# Designing a minibinder against a Bradyrhizobium DUF6881 protein

The target is a DUF6881 domain-containing protein from Bradyrhizobium, possibly just one domain of it. The site combined an aromatic patch on its strands, a proline-rich loop and several charged side chains.

Target sequence: MTELPPSPSLGPPHSYFHAVWHAAREDEPVEWYDELDVEGYSIRCVRKYRDGRLEAHSYQSENWRDVMPEGPFPPTEDIDRNPEFSARDISKTEFEIPWSQANRSSTEPQSSGG

Starting 69-residue binder: MTMDEWRRLFEEDREEFLAAAREILRRLENGDESDPDFIADYIRFWFILNFLFGSGGIYRELLEEVRAQ

This is the structural model for those sequences.
């Protein structure tokens, strides 16, 4: 039995992406932030949920197979034309803000039992 | 197919979901990128797949299957 394939080979950061999923259910991410290589594969991502919680992921995350997008992102304008989504290209600075917020939250101790 | 129809297939009929997914990927590999109705359907599929299955390998497995034909 072979192990699952290794993570994809990624190029350097090329563009940055933000989407709102208007039809997202309560347990689905409402906003997506992604750092993309030239081919459109996600390098780093942040998912924002309805309650404001942020989750940051990359291929260094142990659960990357469950949380990182597998295929290249479709072109931003194609996503934005779909009324169920709003999508835009953003700057690296605009991506780094939610990325830093999510990582600050994930590095703090979390008491689930209180 | 609508977002709700994709969700319903994912939840209730995995074989039909995978068959529809294979057809979308086959059309992409055949260069059907100019049809705006198909592109909208692909966008809905892409979001459902990547949120509901995550990267678990299913997208890559389907793509490899389609390319081998």
């Amino acid at each position: 039995m072979t192990e699952l394939p290794p993570s994809p080979s990624l190029g350097p950061p090329h563009s940055y992406f933000h989407a709102v999923w208007h039809a997202a259910r309560e347990d689905e991410p409402v906003e997506w932030y992604d750092e993309l290589d030239v081919e459109g594969y996600s390098i780093r991502c942040v998912r924002k949920y309805r309650d404001g919680r942020l989750e940051a992921h990359s291929y260094q995350s142990e659960n990357w197979r469950d949380v990182m997008p597998e295929g290249p992102f479709p072109p931003t304008e194609d996503i934005d034309r779909n009324p169920e989504f709003s999508a835009r290209d953003i700057s690296k600075t605009e991506f780094e803000i939610p990325w830093s917020q999510a990582n600050r939250s994930s590095t703090e101790p979390q008491s689930s039992g209180g | 197919m609508t977002m709700d129809e994709w969700r319903r297939l994912f939840e209730e009929d995995r074989e039909e979901f995978l068959a529809a997914a294979r057809e979308i990927l086959r059309r992409l590999e055949n260069g059907d990128e100019s049809d705006p109705d198909f592109i909208a359907d692909y966008i809905r599929f892409w979001f459902i797949l990547n949120f509901l299955f995550g990267s678990g390998g299913i997208y890559r497995e389907l793509l490899e299957e389609v390319r081998a034909q």

All structures and outcomes here came from computational prediction, and none was confirmed by experiment. Edits always refer to the binder, and each variant was built on and compared with the running best.

## The loop after helix 3 and the surrounding helices

M3→Y/I39→K/S55→I was predicted to weaken binding. M3 in helix 1 had rested on target W21, E84 and F85, and I39 in helix 3 on target D78. S55 in the loop had hydrogen-bonded to the backbone of target R65 and M68. The variant could not be placed reliably, leaving the cause unclear.

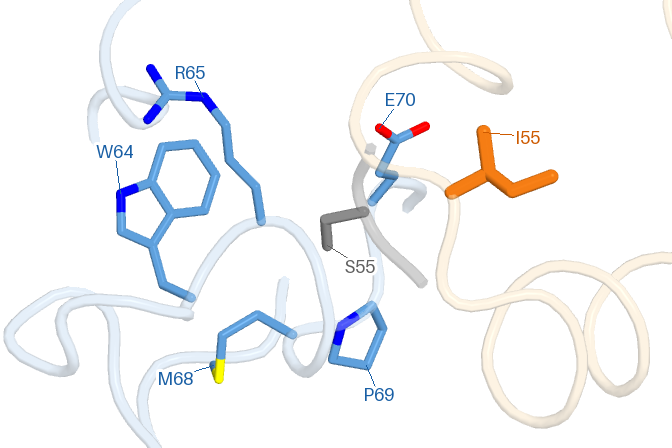
S55→I laid onto the earlier pose near target R65, M68 and E70, with the old side chain gray, the new one orange and target residues blue. Dashes in these pictures mark polar contacts in a single prediction; the description keeps to bonds found in a majority of the models.

A40→L/I43→F/R60→Y was expected to reduce affinity. In helix 3, A40 had grazed target N82, while I43 had nestled among target P74, D78, I79 and F85. R60 in helix 4 had hydrogen-bonded to target E70. Crowding by the new side chains was plausible, but no dependable pose emerged to show it.

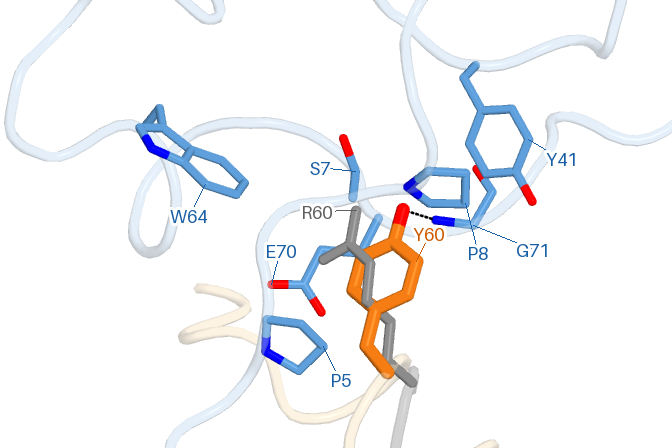
R60→Y near target P8, W64 and E70.

With A40→L/Y59→A, predicted binding weakened, and the pose was again uncertain. Alanine removed a helix 4 ring that had lain against target E70 and G71, though leucine near target N82 could equally have been responsible.

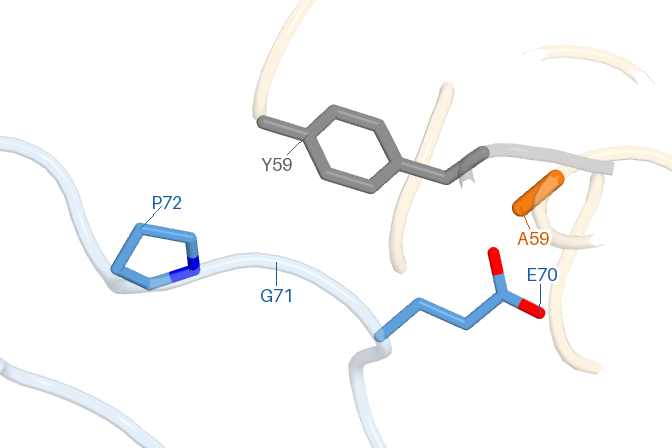
Y59→A laid onto the earlier pose beside target E70, G71 and P72.

Y42→F/S55→T/I58→L left expected affinity about the same. F42 in helix 3 still met target P74, suggesting the hydroxyl was dispensable. T55 lost serine's hydrogen bonds, perhaps offset by a backbone bond from L58 to target E70 and a new salt bridge between binder R44 and target E84.

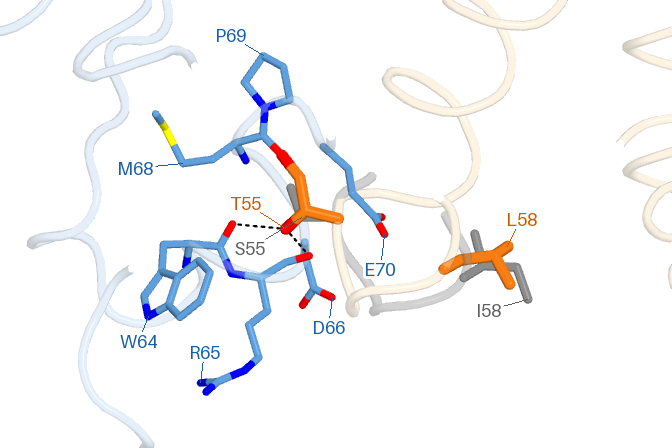
S55→T/I58→L near target R65, M68 and E70.

R7→K/G54→E/I58→K was predicted to weaken binding. R7 in helix 1 had paired with target E28 and bonded to the backbone of target A23, a network that lysine might struggle to reproduce. G54 and I58 had only skimmed the target. Without a trustworthy pose, the three edits could not be disentangled.

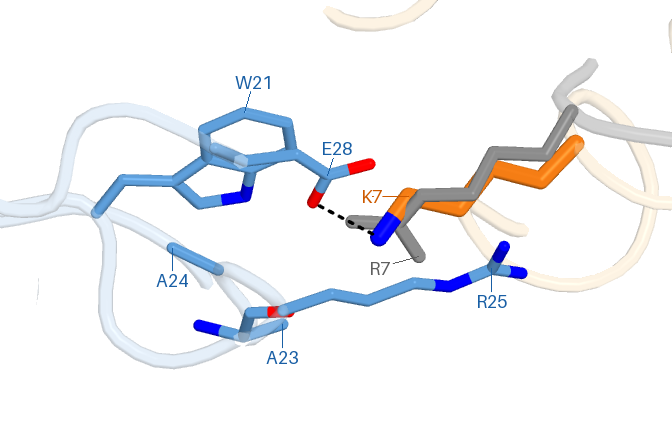
R7→K near target A23, R25 and E28.

## Helix 3 and the target's acidic residues

R44→K/F51→N made little difference to predicted binding. R44 had leaned on target E84, which lysine only brushed. At the far end of helix 3, N51 kept phenylalanine's contacts with target W21 and P29 and exchanged target E28 for W32. In this setting, a ring seemed unnecessary there.

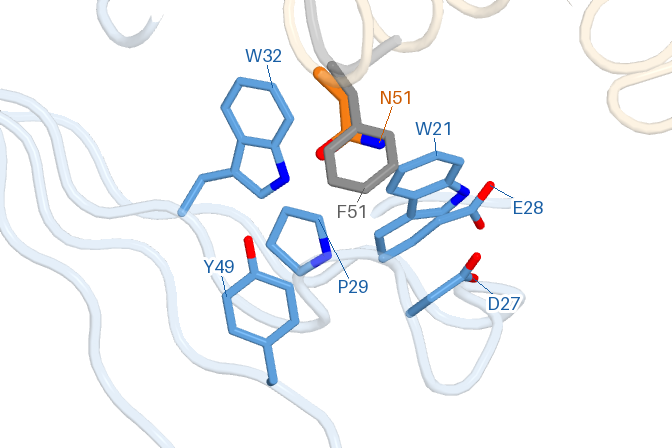
F51→N among target W21, E28, P29 and W32.

For Y42→M/G56→K, expected affinity was essentially unchanged. Methionine took over the contact with target P74. In the loop, K56 replaced glycine's backbone bond to target R65 with a salt bridge to target D66, and binder R44 paired with target E84. The extra charge pairs brought no net benefit, so the start remained the running best.

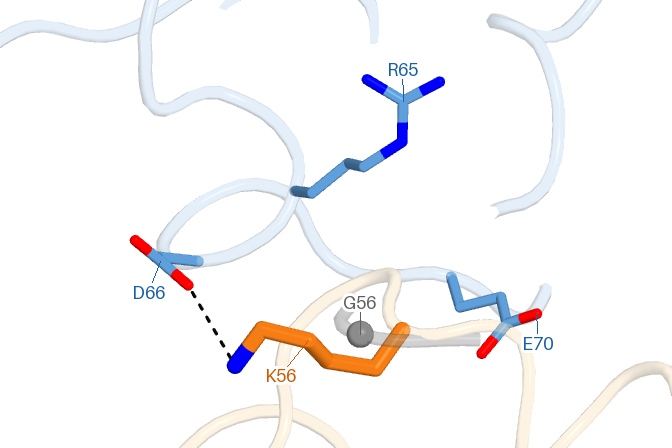
G56→K near target R65, D66 and E70.

F38→L/G56→H was predicted to strengthen binding. Position 38 in helix 3 stayed clear of the target with either side chain. H56 lay against target R65, bonded to its backbone and added a hydrogen bond to target D66. Elsewhere, binder R44 paired with target E84 and L52 reached target E28, while N50 lost its contacts with target P69 and E70.

Histidine's polar ring plausibly suited this charged edge, although an indirect effect of L38 could not be excluded. Both edits were carried forward as the new running best.

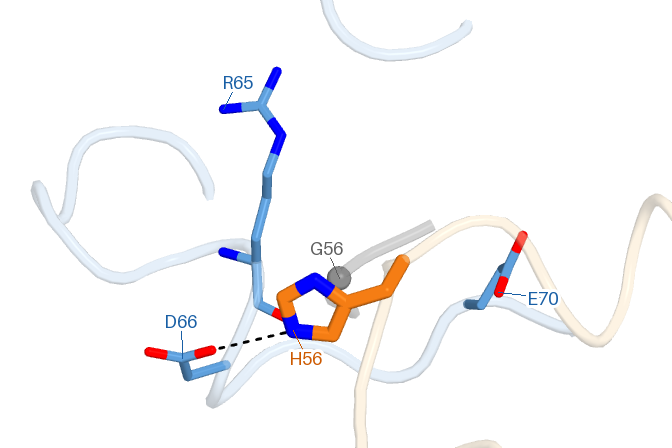
G56→H near target R65, D66 and E70.

R44→S/F51→K/F53→P neither enhanced nor reduced expected affinity appreciably. Serine gave up the salt bridge to target E84. K51 formed one with target E28 and stayed against target W21 and W32, while position 53 remained peripheral. One charge pair may have compensated for the other, and the edits were not kept.

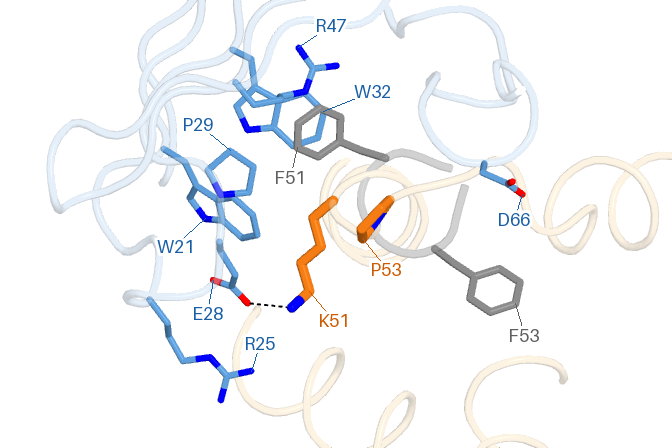
R44→S was accompanied by F51→K/F53→P, shown here near target W21, E28, W32 and D66.

D4→E/I43→V/H56→K was expected to enhance affinity. In helix 1, the longer E4 made a salt bridge with target R25, which aspartate had scarcely reached. V43 lost target F85 but retained target P74, D78, I79 and N82. K56 traded histidine's contacts with target R65 for a salt bridge to target D66 and a backbone bond to target E70.

Better charge pairing was a reasonable explanation, but K56 had already appeared in a neutral variant, and no edit was isolated. All three entered the running best.

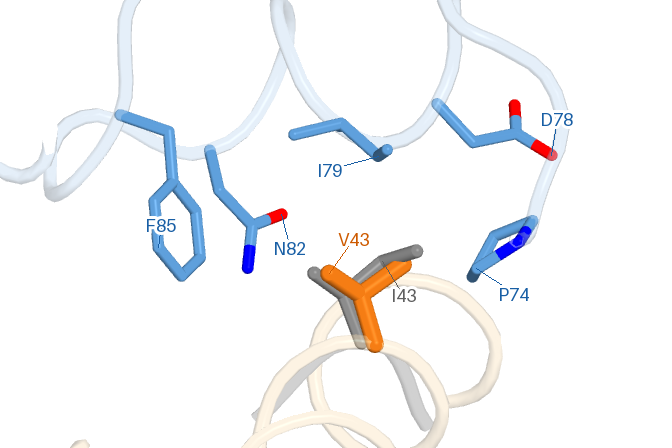
I43→V beside target P74, D78, I79, N82 and F85.

## Helix 1, helix 3 and the aromatic patch

M3→I/F51→K was predicted to weaken binding sharply. I3 no longer touched target F85. F51 had by now settled against target P29, W32, R47 and F73, and lysine kept only W32 of these, turning toward target W21 and a salt bridge with E28. Since K51 had been tolerated earlier, the cost may have come from I3 or from the changed surroundings.

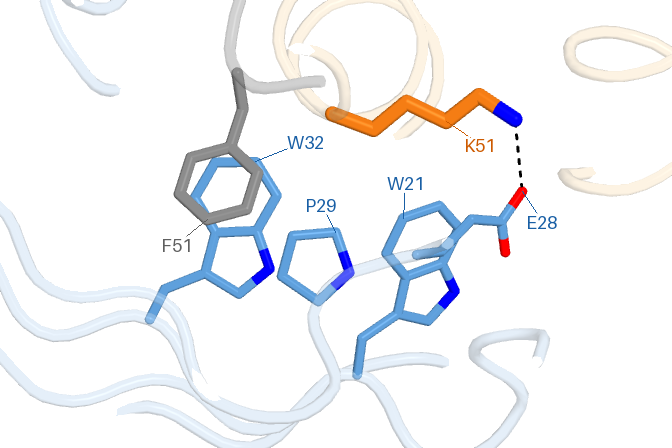
F51→K near target W21, E28, P29 and W32, with the old binder laid onto the new pose.

A large drop in expected affinity followed M3→I/A40→N/R44→S. This time I3 kept target F85 but lost target W21. N40 hydrogen-bonded to target N82, as alanine's backbone had. The salt bridges from binder position 44 to target E84 and from binder E4 to target R25 both vanished, so the loss may have had several sources.

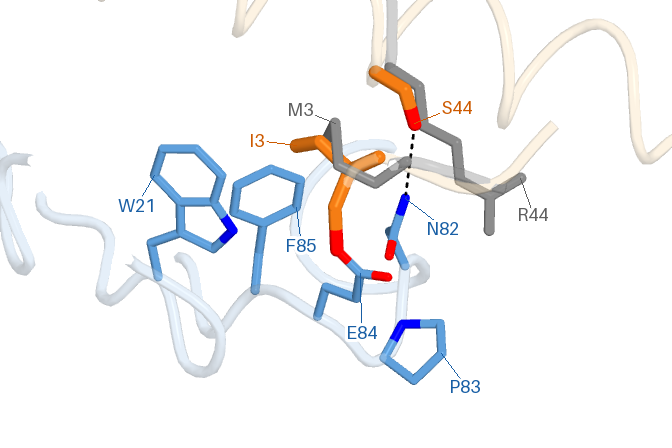
M3→I/R44→S near target W21, N82, E84 and F85.

A40→N/F51→K/E64→R was also expected to reduce affinity greatly. Position 40 lost its backbone bond to target N82, and K51 again exchanged much of the ring's packing for pairing with target E28. Position 64 in helix 4 stayed off the interface. With M3 intact, this showed that a large predicted loss could occur without editing it.

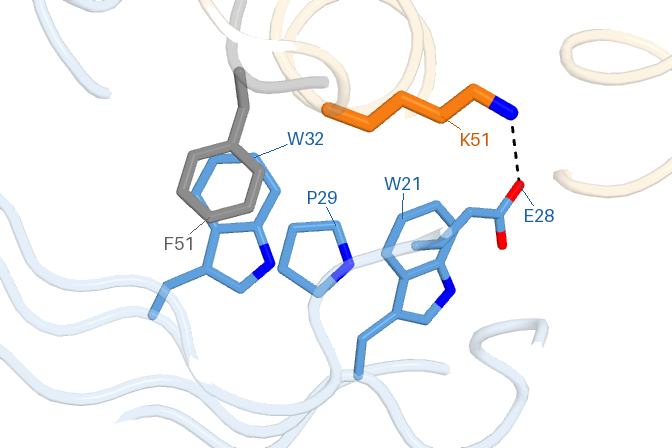
F51→K beside target W21, E28, P29 and W32, with the old binder superimposed on the new pose.

Predicted binding weakened with M3→I/L28→I/F51→K, though less steeply. I3 missed target F85, K51 paired with target E28, and binder E4 lost target R25. Position 28 in helix 2 made no lasting contact with the target, and the contacts did not explain the milder penalty.

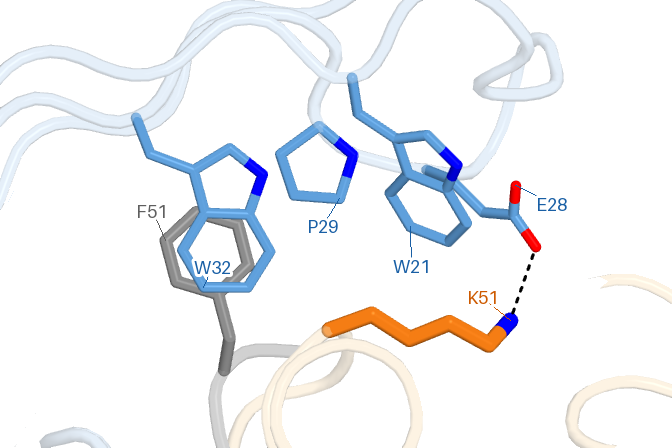
F51→K among target W21, E28, P29 and W32, with the old binder overlaid on the new pose.

M3→I/I24→V was predicted to weaken binding substantially. Position 24 in helix 2 lay away from the target, while I3 lost target F85 and neighbouring binder E4 lost its salt bridge. This pointed toward position 3, where a branched side chain may fit less well than flexible methionine, although V24 could have affected the fold.

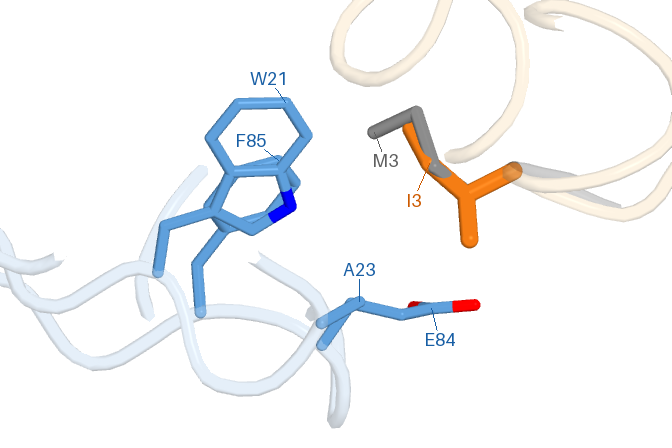
M3→I near target W21, A23, E84 and F85.

Expected affinity fell steeply for M3→I/A40→N. N40 retained the backbone bond to target N82 and added packing there, but I3 again fell short of target F85. Farther away, binder S55 lost contact with target W64 and its backbone bond to target R65, hinting at a shift across the interface.

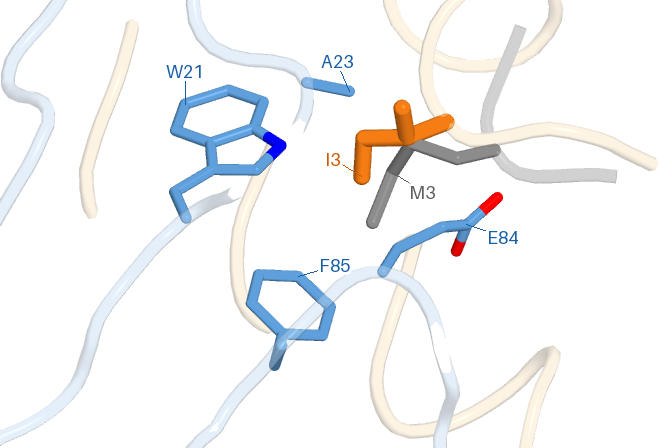
M3→I beside target W21, A23, E84 and F85.

M3→I/F45→L was expected to reduce affinity by a wide margin. Here I3 kept all of methionine's partners and added a backbone bond to target E84, while position 45 in helix 3 stayed off the target. Local contacts therefore did not explain the result, though binder S55 lost its backbone-to-backbone bonds with target R65 and M68.

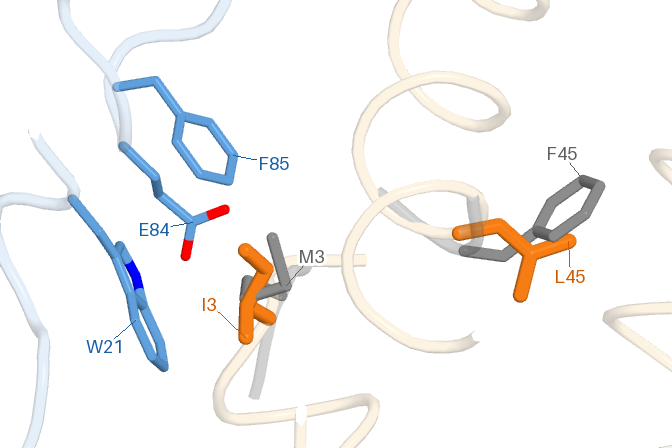
M3→I/F45→L with target W21, E84 and F85.

## The whole interface

The best design overall carried D4→E/F38→L/I43→V/G56→K. It had a confidently modelled interface and was predicted to bind far more strongly than the start.

Final sequence: MTMEEWRRLFEEDREEFLAAAREILRRLENGDESDPDLIADYVRFWFILNFLFGSKGIYRELLEEVRAQ

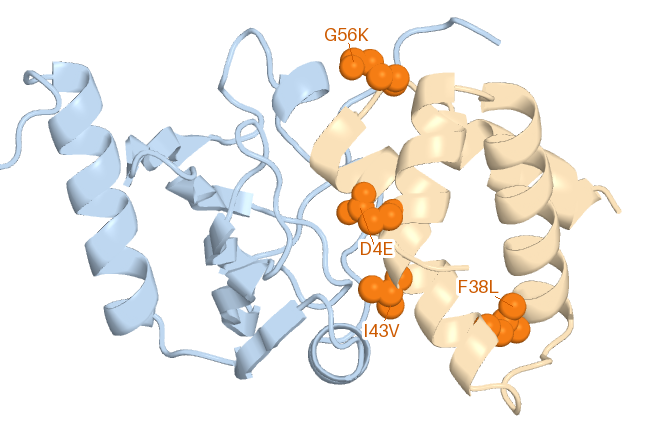
The final complex, with the target pale blue, the binder pale orange and side chains that differ from the start as orange spheres.

The predictions favored a nonpolar centre on helix 3. Binder W46 lay along the target loop from P69 to P74, and F47 met target W21, W32, F73, I79 and F85, though neither was ever edited. Valine suited position 43 in the best design, and position 42 tolerated tyrosine, phenylalanine or methionine. F51 was the safer choice in the improved binder, where every lysine-bearing variant at that position lost predicted affinity.

Around that centre, the predictions favored complementary charges: binder E4 and E11 facing target R25, R7 facing target E28, R44 facing target E84, and K56 facing target D66. They also favored retaining the loop from binder S55 to G57, which hydrogen-bonded to the target around R65 and E70. A new salt bridge did not by itself ensure a predicted gain.

The clearest preferences were to keep methionine at binder position 3, against target W21 and F85, and alanine at position 40, beside target N82. Every variant with isoleucine or tyrosine at 3, or leucine or asparagine at 40, was predicted to bind more weakly, although those edits always came with others.